Editing a minibinder against trafficking protein particle complex subunit 2-like protein

The target is trafficking protein particle complex subunit 2-like protein from Mucoromycota.

Target sequence: MANINISCIAIIGKQNNPLYIKNFSPSHPDLKYHYIAHTSCDVMEERASMKAQDMYLGVLFSMEDLSVYGYMTNTKIKFITVLTVPDVIIKDLDMKNIFRRIHSAYVNHASNPFYEIDSQKMIKSKKFEQEIDAIGRGRAHEGGNRNSQIAPAP

Starting binder: HHLSKEERREKIRRIIERIVKDLRRMFAFLREQGPFSKEERRELAKEMFKLYLEIFGFDFDEDDQKEVRRLARRFFRDLD

Co-folded model of the target and the binder:
Amino acid sequence: MANINISCIAIIGKQNNPLYIKNFSPSHPDLKYHYIAHTSCDVMEERASMKAQDMYLGVLFSMEDLSVYGYMTNTKIKFITVLTVPDVIIKDLDMKNIFRRIHSAYVNHASNPFYEIDSQKMIKSKKFEQEIDAIGRGRAHEGGNRNSQIAPAP
Amino acid sequence: HHLSKEERREKIRRIIERIVKDLRRMFAFLREQGPFSKEERRELAKEMFKLYLEIFGFDFDEDDQKEVRRLARRFFRDLD
């Protein structure tokens, strides 16, 4: 939705290894988002053990002016989106749309025939980085604000 | 439900072990990304302990918090 203020997008692999972390906020150092992302993995694993079927995990925790949202694929790839919490009410549908765009970017990268299966290396694709940047800056990237792209959460 | 004193100490120990495991993973990753100073490692460790206590230790009493600080000081002493 308009005015969702994304501070960080992180993608963490099946082995809890970082695949990509991008800081969009000048108000917080990169190091802050690294410890947020790694702590989020522990929270997501605990919550997913209680919910067998939902990829979207909702709010994981809040700290300071930040709210941290999680989404875990059936293959245990973890997506983390950190928002700066303003006066705007954040709807589940808006967050699901953001995560579906992130998930789609990851799948497009992972479908490359030269991509090693179960790679533990950081994602270095310019196309992927541009897609994540468009999502994090709230730009209408050809299909921003697409409807019916995300399955409902329970 | 109240945990025994021994059960609470074991819960605290498990939380500390989880923090240390995650810090070592992050140190390894960040060291590969470029220079990663001793001061930056200490700052990361302090913030990680703080964050984990906020998330997993929100119901810790004063004795629990003293035990966490004791174990954290041991970790910082061995951090090199």

All structures here are computed, and the effect of each edit is inferred from those predictions rather than measured.

1. This variant puts asparagine in place of the binder's Asp22, which lies on helix 1 near the target's like-charged Asp42, and valine in place of Ile55, which rests on the target's Phe61 from helix 2. The pair is predicted to be deleterious. No reliable binding pose emerges, so neither edit can be singled out.

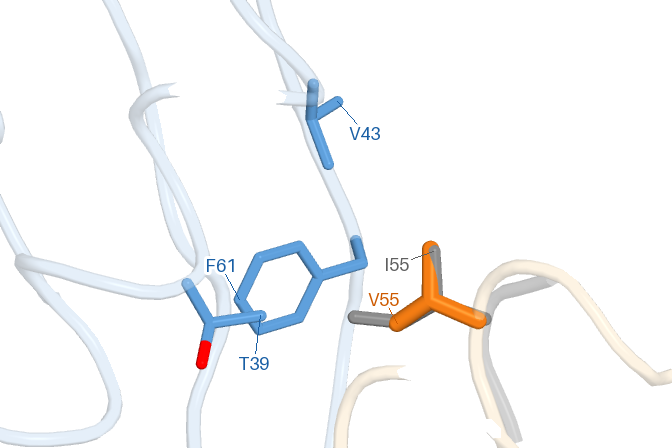
Valine in place of Ile55 near the target's Thr39, Val43 and Phe61, with the old side chain gray, the new one orange and target residues blue. These views use one predicted model apiece and draw its polar contacts as dashes; only those that persist from model to model count as bonds in the text.

2. Proline goes in place of Asp22, lysine in place of Gln33, which has no steady target contact, and aspartate in place of Glu47, which lies against the target's Tyr35 from helix 2. The prediction is strongly deleterious, with the binder's placement uncertain. Proline may disrupt helix 1, though its effect is not isolated.

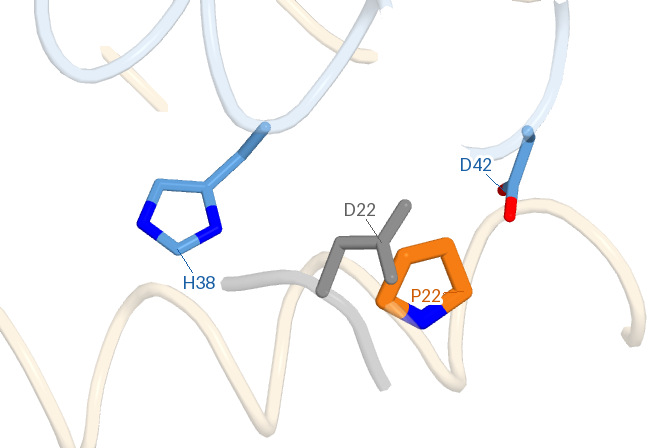
Proline in place of Asp22, with the target's His38 and Asp42.

3. Here the only edit is serine in place of Asp22, the neighbor of the target's Asp42. It is predicted to be strongly beneficial and is carried forward. Ser22 hydrogen-bonds to Asp42, while the binder's Glu40 and Met48 gain contacts with the target's Leu31 and His38, respectively. The gain probably comes from trading a repulsive carboxylate for a small hydrogen-bond donor.

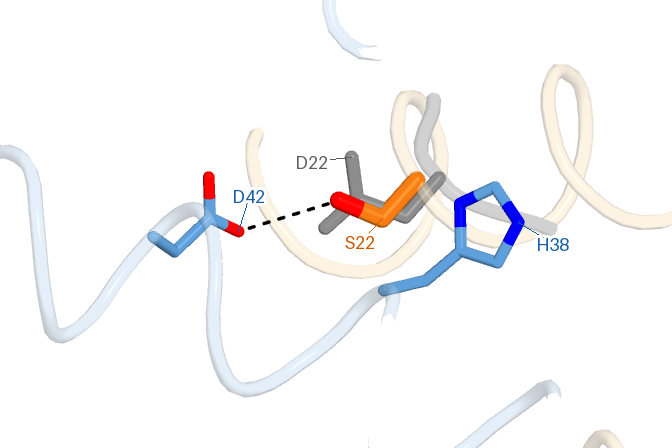
Serine in place of Asp22, with the target's His38 and Asp42.

4. The Ser22 design receives serine in place of Met26, isoleucine in place of Glu47 and threonine in place of Tyr52. Met26, on helix 1, contacts the target's His34, Tyr35 and His38, and Glu47 meets Tyr35. Tyr52, on helix 2, lies against the target's Thr39 and Asp42 and hydrogen-bonds to the latter. The set is predicted to be strongly deleterious. The binder shifts: Ser26 hydrogen-bonds to both histidines, Thr52 bonds to Tyr35, and Ile47 only grazes the target's Lys32. These new bonds apparently cannot replace the packing of larger side chains.

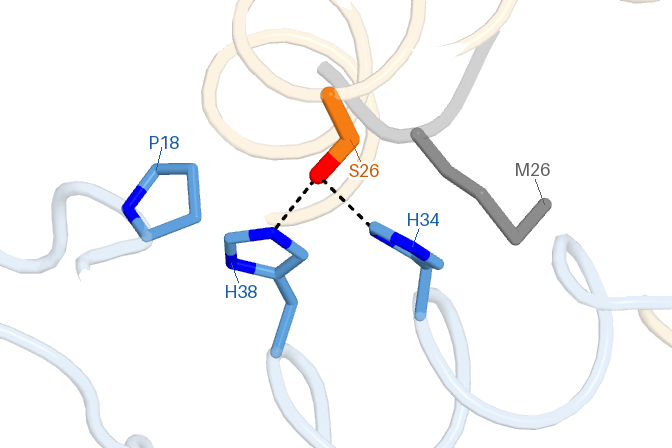
Serine in place of Met26 near the target's Pro18, His34 and His38, with the old binder laid onto the new pose.

5. Next is methionine in place of Leu51, a helix 2 residue nestled among the target's Tyr35, Thr39, Phe61 and Met63. This edit is predicted to be strongly deleterious. Met51 keeps all four partners and adds Ile36, so the contacts do not explain the loss. Perhaps branched leucine fits this hydrophobic patch better than a flexible chain.

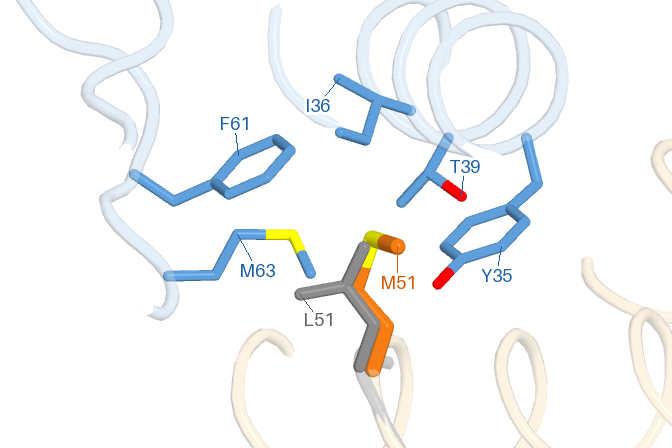
Methionine in place of Leu51, with the target's Tyr35, Ile36, Thr39, Phe61 and Met63.

6. Lysine goes in place of Arg18, which in the best design so far reaches from helix 1 to hydrogen-bond with the backbone of the target's Asp42. The prediction is neutral, and arginine stays. Lys18 only brushes Asp42, suggesting that the backbone bond contributes little.

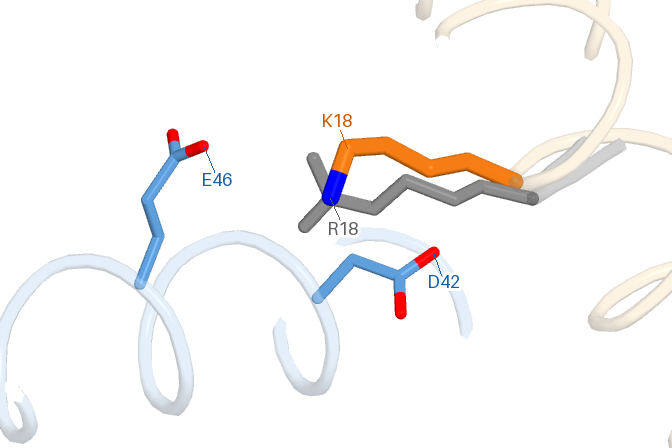
Lysine in place of Arg18, with the target's Asp42 and Glu46.

7. This variant has alanine in place of Tyr52, whose side chain covers the target's Thr39 and hydrogen-bonds to Asp42. It is predicted to be strongly deleterious, and the binder finds no dependable position. A methyl group offers neither the ring's surface nor its hydroxyl, and either loss could matter.

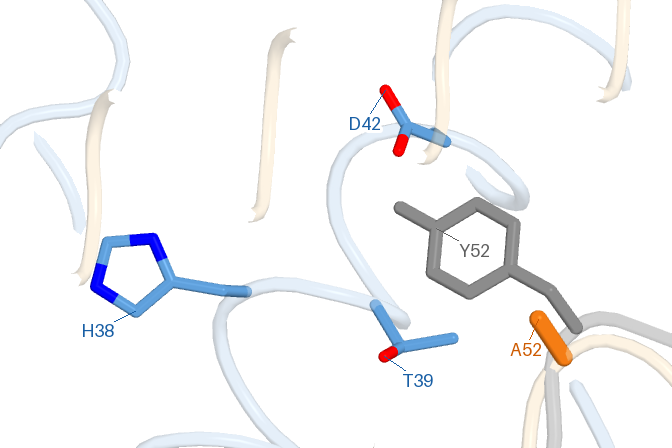
Alanine in place of Tyr52, with the target's His38, Thr39 and Asp42.

8. Three edits come together: glutamate in place of Arg18, beside the target's Asp42, and on helix 2, leucine in place of Glu40 and isoleucine in place of Leu44. Both helix 2 residues touch the target's Leu31, and Leu44 also meets Tyr35. The predicted effect is strongly deleterious. Both replacements there keep Leu31, but Ile44 loses Tyr35, Glu18 has no steady partner, and the binder's Leu30, Ile55 and Phe56 each lose a contact. Added negative charge near Asp42 and poorer packing could both contribute.

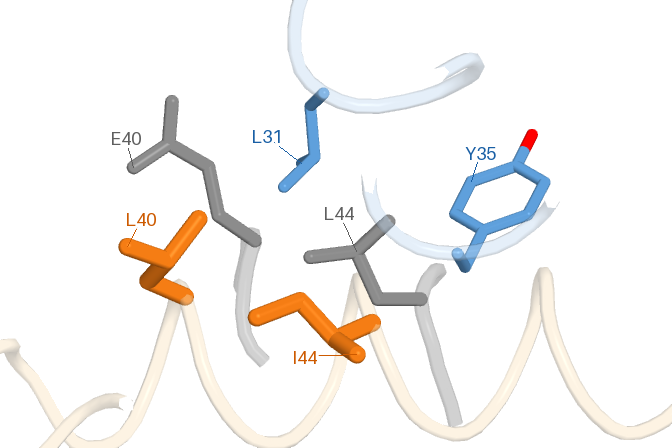
Isoleucine in place of Leu44 and leucine in place of Glu40, with the target's Leu31 and Tyr35.

9. Tyrosine is tried in place of Glu40, which leans on the target's Leu31. The edit is predicted to be strongly deleterious. Tyr40 touches the same leucine, so the contacts offer no explanation. Glutamate may help stabilize the binder's own helix.

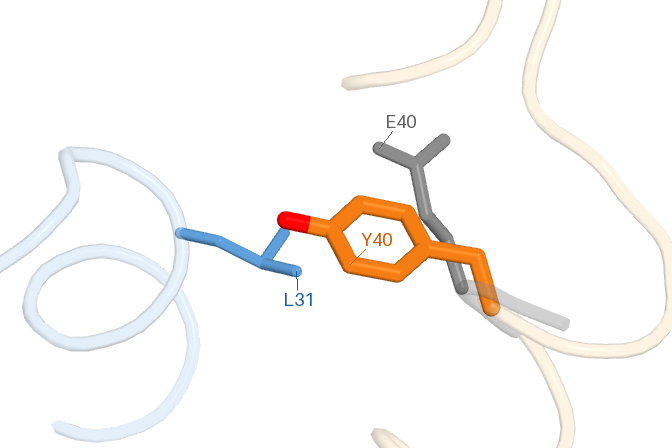
Tyrosine in place of Glu40, with the target's Leu31.

10. On helix 1, glutamine goes in place of Arg25, which lies along the target's Asn16 and His38, and serine in place of Phe29, which contacts Pro18, His34 and Met122. Together they are predicted to be deleterious. Gln25 only skims the target's Gln15, Asn16 and His38, and Ser29 keeps just Pro18. The binder's Glu47 also ends up near the target's like-charged Glu64. Lost packing is a likely cause, though the edits cannot be separated.

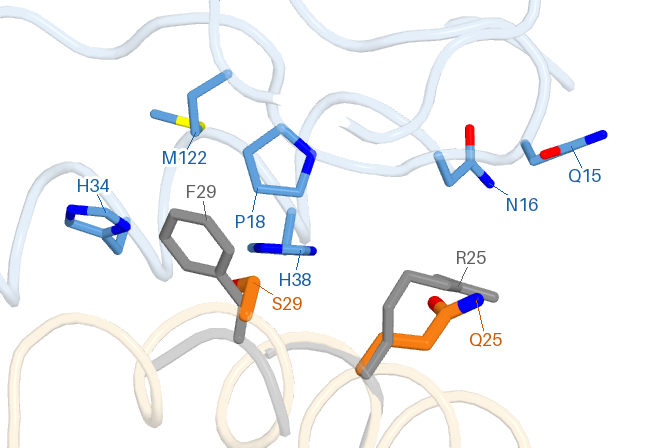
Serine in place of Phe29 and glutamine in place of Arg25, with the target's Gln15, Asn16, Pro18, His34, His38 and Met122.

11. This variant combines glutamine in place of Leu51, at the target's Tyr35, Phe61 and Met63 patch, with methionine in place of Phe56, a helix 2 residue against the target's Asp42, Val43 and Glu46. The prediction is strongly deleterious, with no trustworthy pose. A polar amide probably suits that patch poorly, and losing the ring at 56 may add to the cost.

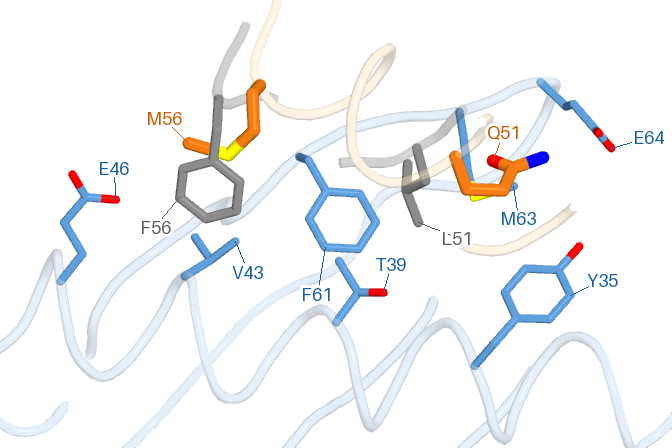
Glutamine in place of Leu51 and methionine in place of Phe56, with the target's Tyr35, Thr39, Val43, Glu46, Phe61 and Met63.

12. Histidine goes in place of Met26, which spans the target's His34, Tyr35 and His38, and leucine in place of Glu47, beside Tyr35. The two are predicted to be strongly deleterious, leaving the docking unresolved. A rigid, polar ring may fit among the target's rings less well than methionine, but Leu47 could also be responsible.

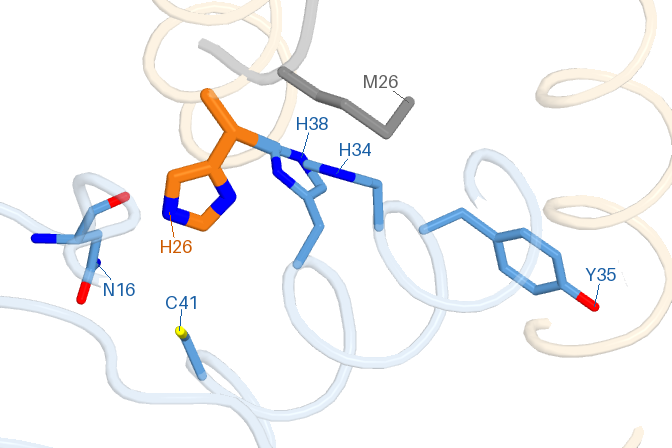
Histidine in place of Met26, with the target's Asn16, His34, Tyr35, His38 and Cys41.

13. Tyrosine is introduced in place of Met26, Phe29 and Glu47, which between them cover the target's Pro18, His34, Tyr35, His38 and Met122. This combination is predicted to be strongly deleterious. No convincing complex forms; crowding is plausible but cannot be pinned on one position.

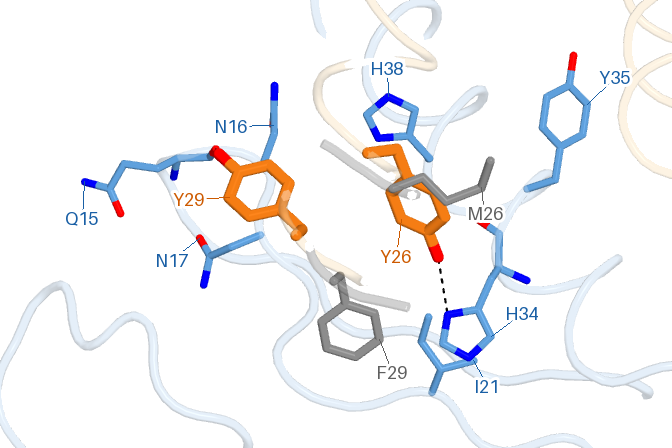
Tyrosine in place of Met26 and Phe29, with the target's Asn16, His34, Tyr35 and His38.

14. The edit here is tryptophan in place of Leu44, which sits against the target's Leu31 and Tyr35. Its predicted effect is strongly deleterious, and the binder's position becomes uncertain. The indole is probably the wrong size or shape for a space that leucine fills.

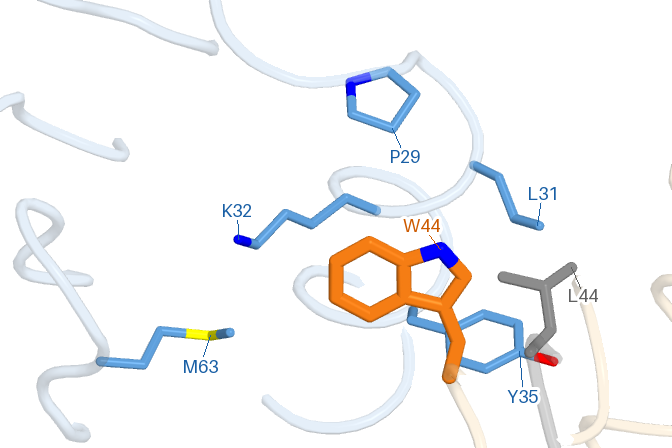
Tryptophan in place of Leu44, with the target's Pro29, Leu31, Lys32, Tyr35 and Met63.

15. Lysine goes in place of Phe29, the ring that meets the target's Pro18, His34 and Met122. It is predicted to be strongly deleterious and yields no credible pose. This largely nonpolar site probably prefers a broad ring to a thin, charged chain.

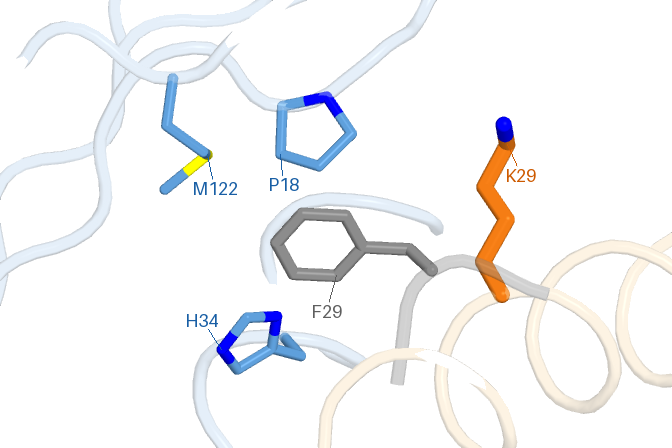
Lysine in place of Phe29, with the target's Pro18, His34 and Met122.

16. On helix 2, histidine goes in place of Tyr52, the partner of the target's Thr39 and Asp42, and valine in place of Glu54, which has no steady target contact. The pair is predicted to be beneficial, and both edits are kept. His52 preserves the Thr39 contact and the Asp42 hydrogen bond with a smaller ring, while Val54 stays clear of the target. Histidine may fit more neatly, or removing a negative charge may help; the variant cannot distinguish them.

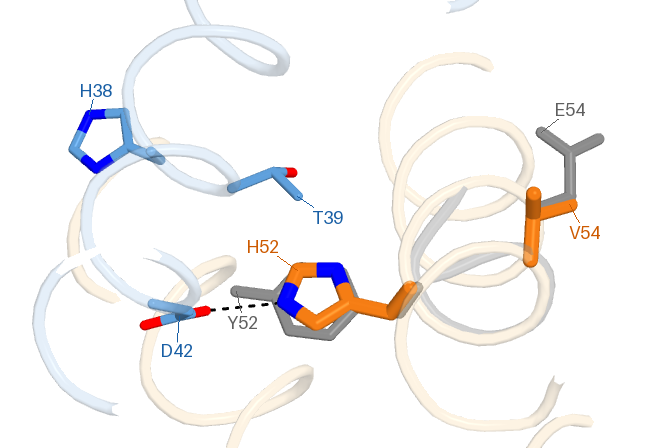
Histidine in place of Tyr52 and valine in place of Glu54, with the target's His38, Thr39 and Asp42.

17. The best design so far now takes glutamine in place of Ser22, which hydrogen-bonds to the target's Asp42, along with asparagine in place of Met26 and valine in place of Glu47, both neighbors of the target's Tyr35. The prediction is strongly deleterious, without a settled pose. Glutamine may be too long and asparagine too polar, but neither is tested alone.

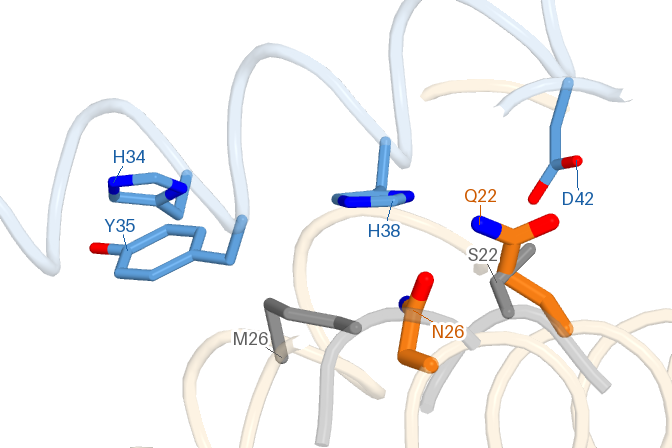
Asparagine in place of Met26 and glutamine in place of Ser22, laid onto the earlier design's pose, with the target's His34, Tyr35, His38 and Asp42.

18. Phenylalanine is tried in place of Leu44, against the target's Leu31 and Tyr35. This is predicted to be strongly deleterious. Phe44 keeps both partners and adds His34, and the binder's Phe36 reaches Leu31. However, Met26 loses His34 and Tyr35, and Glu40 loses Leu31. The ring seems to gain its contacts by displacing its neighbors, consistent with the tryptophan result.

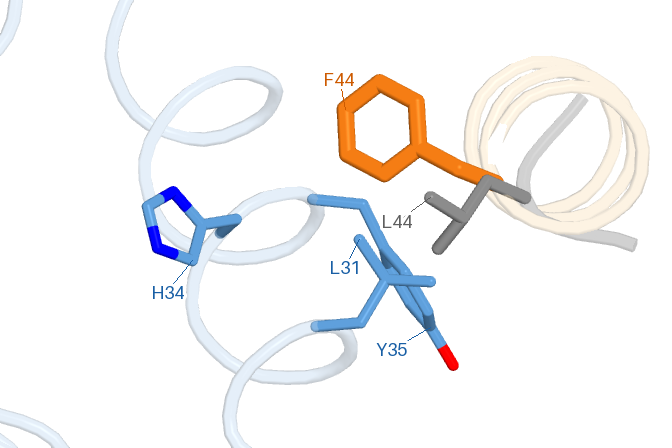
Phenylalanine in place of Leu44, with the target's Leu31, His34 and Tyr35.

19. Helix 1 receives methionine in place of Arg18, tryptophan in place of Phe29 and arginine in place of Gln33. Arg18 currently touches the target's Asp42 and forms a salt bridge with Glu46, Phe29 meets Pro18, His34 and Met122, and Gln33 has no steady partner. The set is predicted to be beneficial, and all three are kept. Met18 retains Asp42, while the binder's Arg14 takes over the Glu46 salt bridge. Trp29 keeps the same three partners, and Arg33 lightly touches Met122. The larger ring may cover that site better, though no edit can be credited alone.

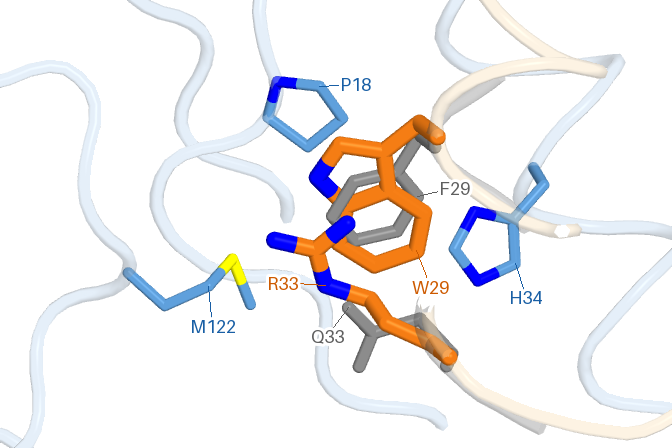
Tryptophan in place of Phe29 and arginine in place of Gln33, with the target's Pro18, His34 and Met122.

The best design overall is variant 19, carrying Met18, Ser22, Trp29, Arg33, His52 and Val54. Its interface is modelled with confidence and is predicted to be much better than the starting one.

Final binder: HHLSKEERREKIRRIIEMIVKSLRRMFAWLRERGPFSKEERRELAKEMFKLHLVIFGFDFDEDDQKEVRRLARRFFRDLD

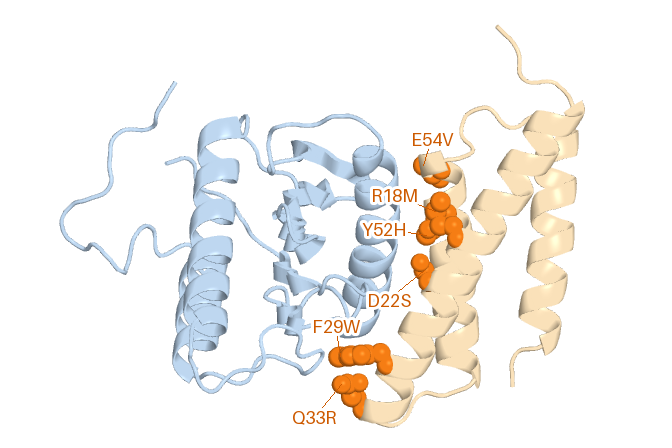
The final complex, with the target pale blue, the binder pale orange and side chains that differ from the start as orange spheres.

The predictions favor a binder that lays both helices along the target's helix from Leu31 to Glu46. The target's Asp42 wants hydrogen-bond donors: a small serine at binder position 22, the clearest single gain, and a ring such as histidine or tyrosine at 52. The target's Glu46 pairs with an arginine, supplied from position 14 or 18.

Elsewhere, shape seems to matter most. The predictions favor binder leucines at 44, against the target's Leu31 and Tyr35, and at 51, against Tyr35, Phe61 and Met63. They favor a large aromatic at 29, facing the target's Pro18, His34 and Met122, and retaining Glu40. The binder's Arg25, Met26, Glu47, Ile55 and Phe56 also seem worth keeping, although they were only changed alongside other edits.

They disfavor negative charge beside the target's Asp42, aromatic rings at binder position 44, a small or charged residue at 29 and alanine at 52. Extra contacts alone are no guarantee, as methionine at 51 and phenylalanine at 44 show.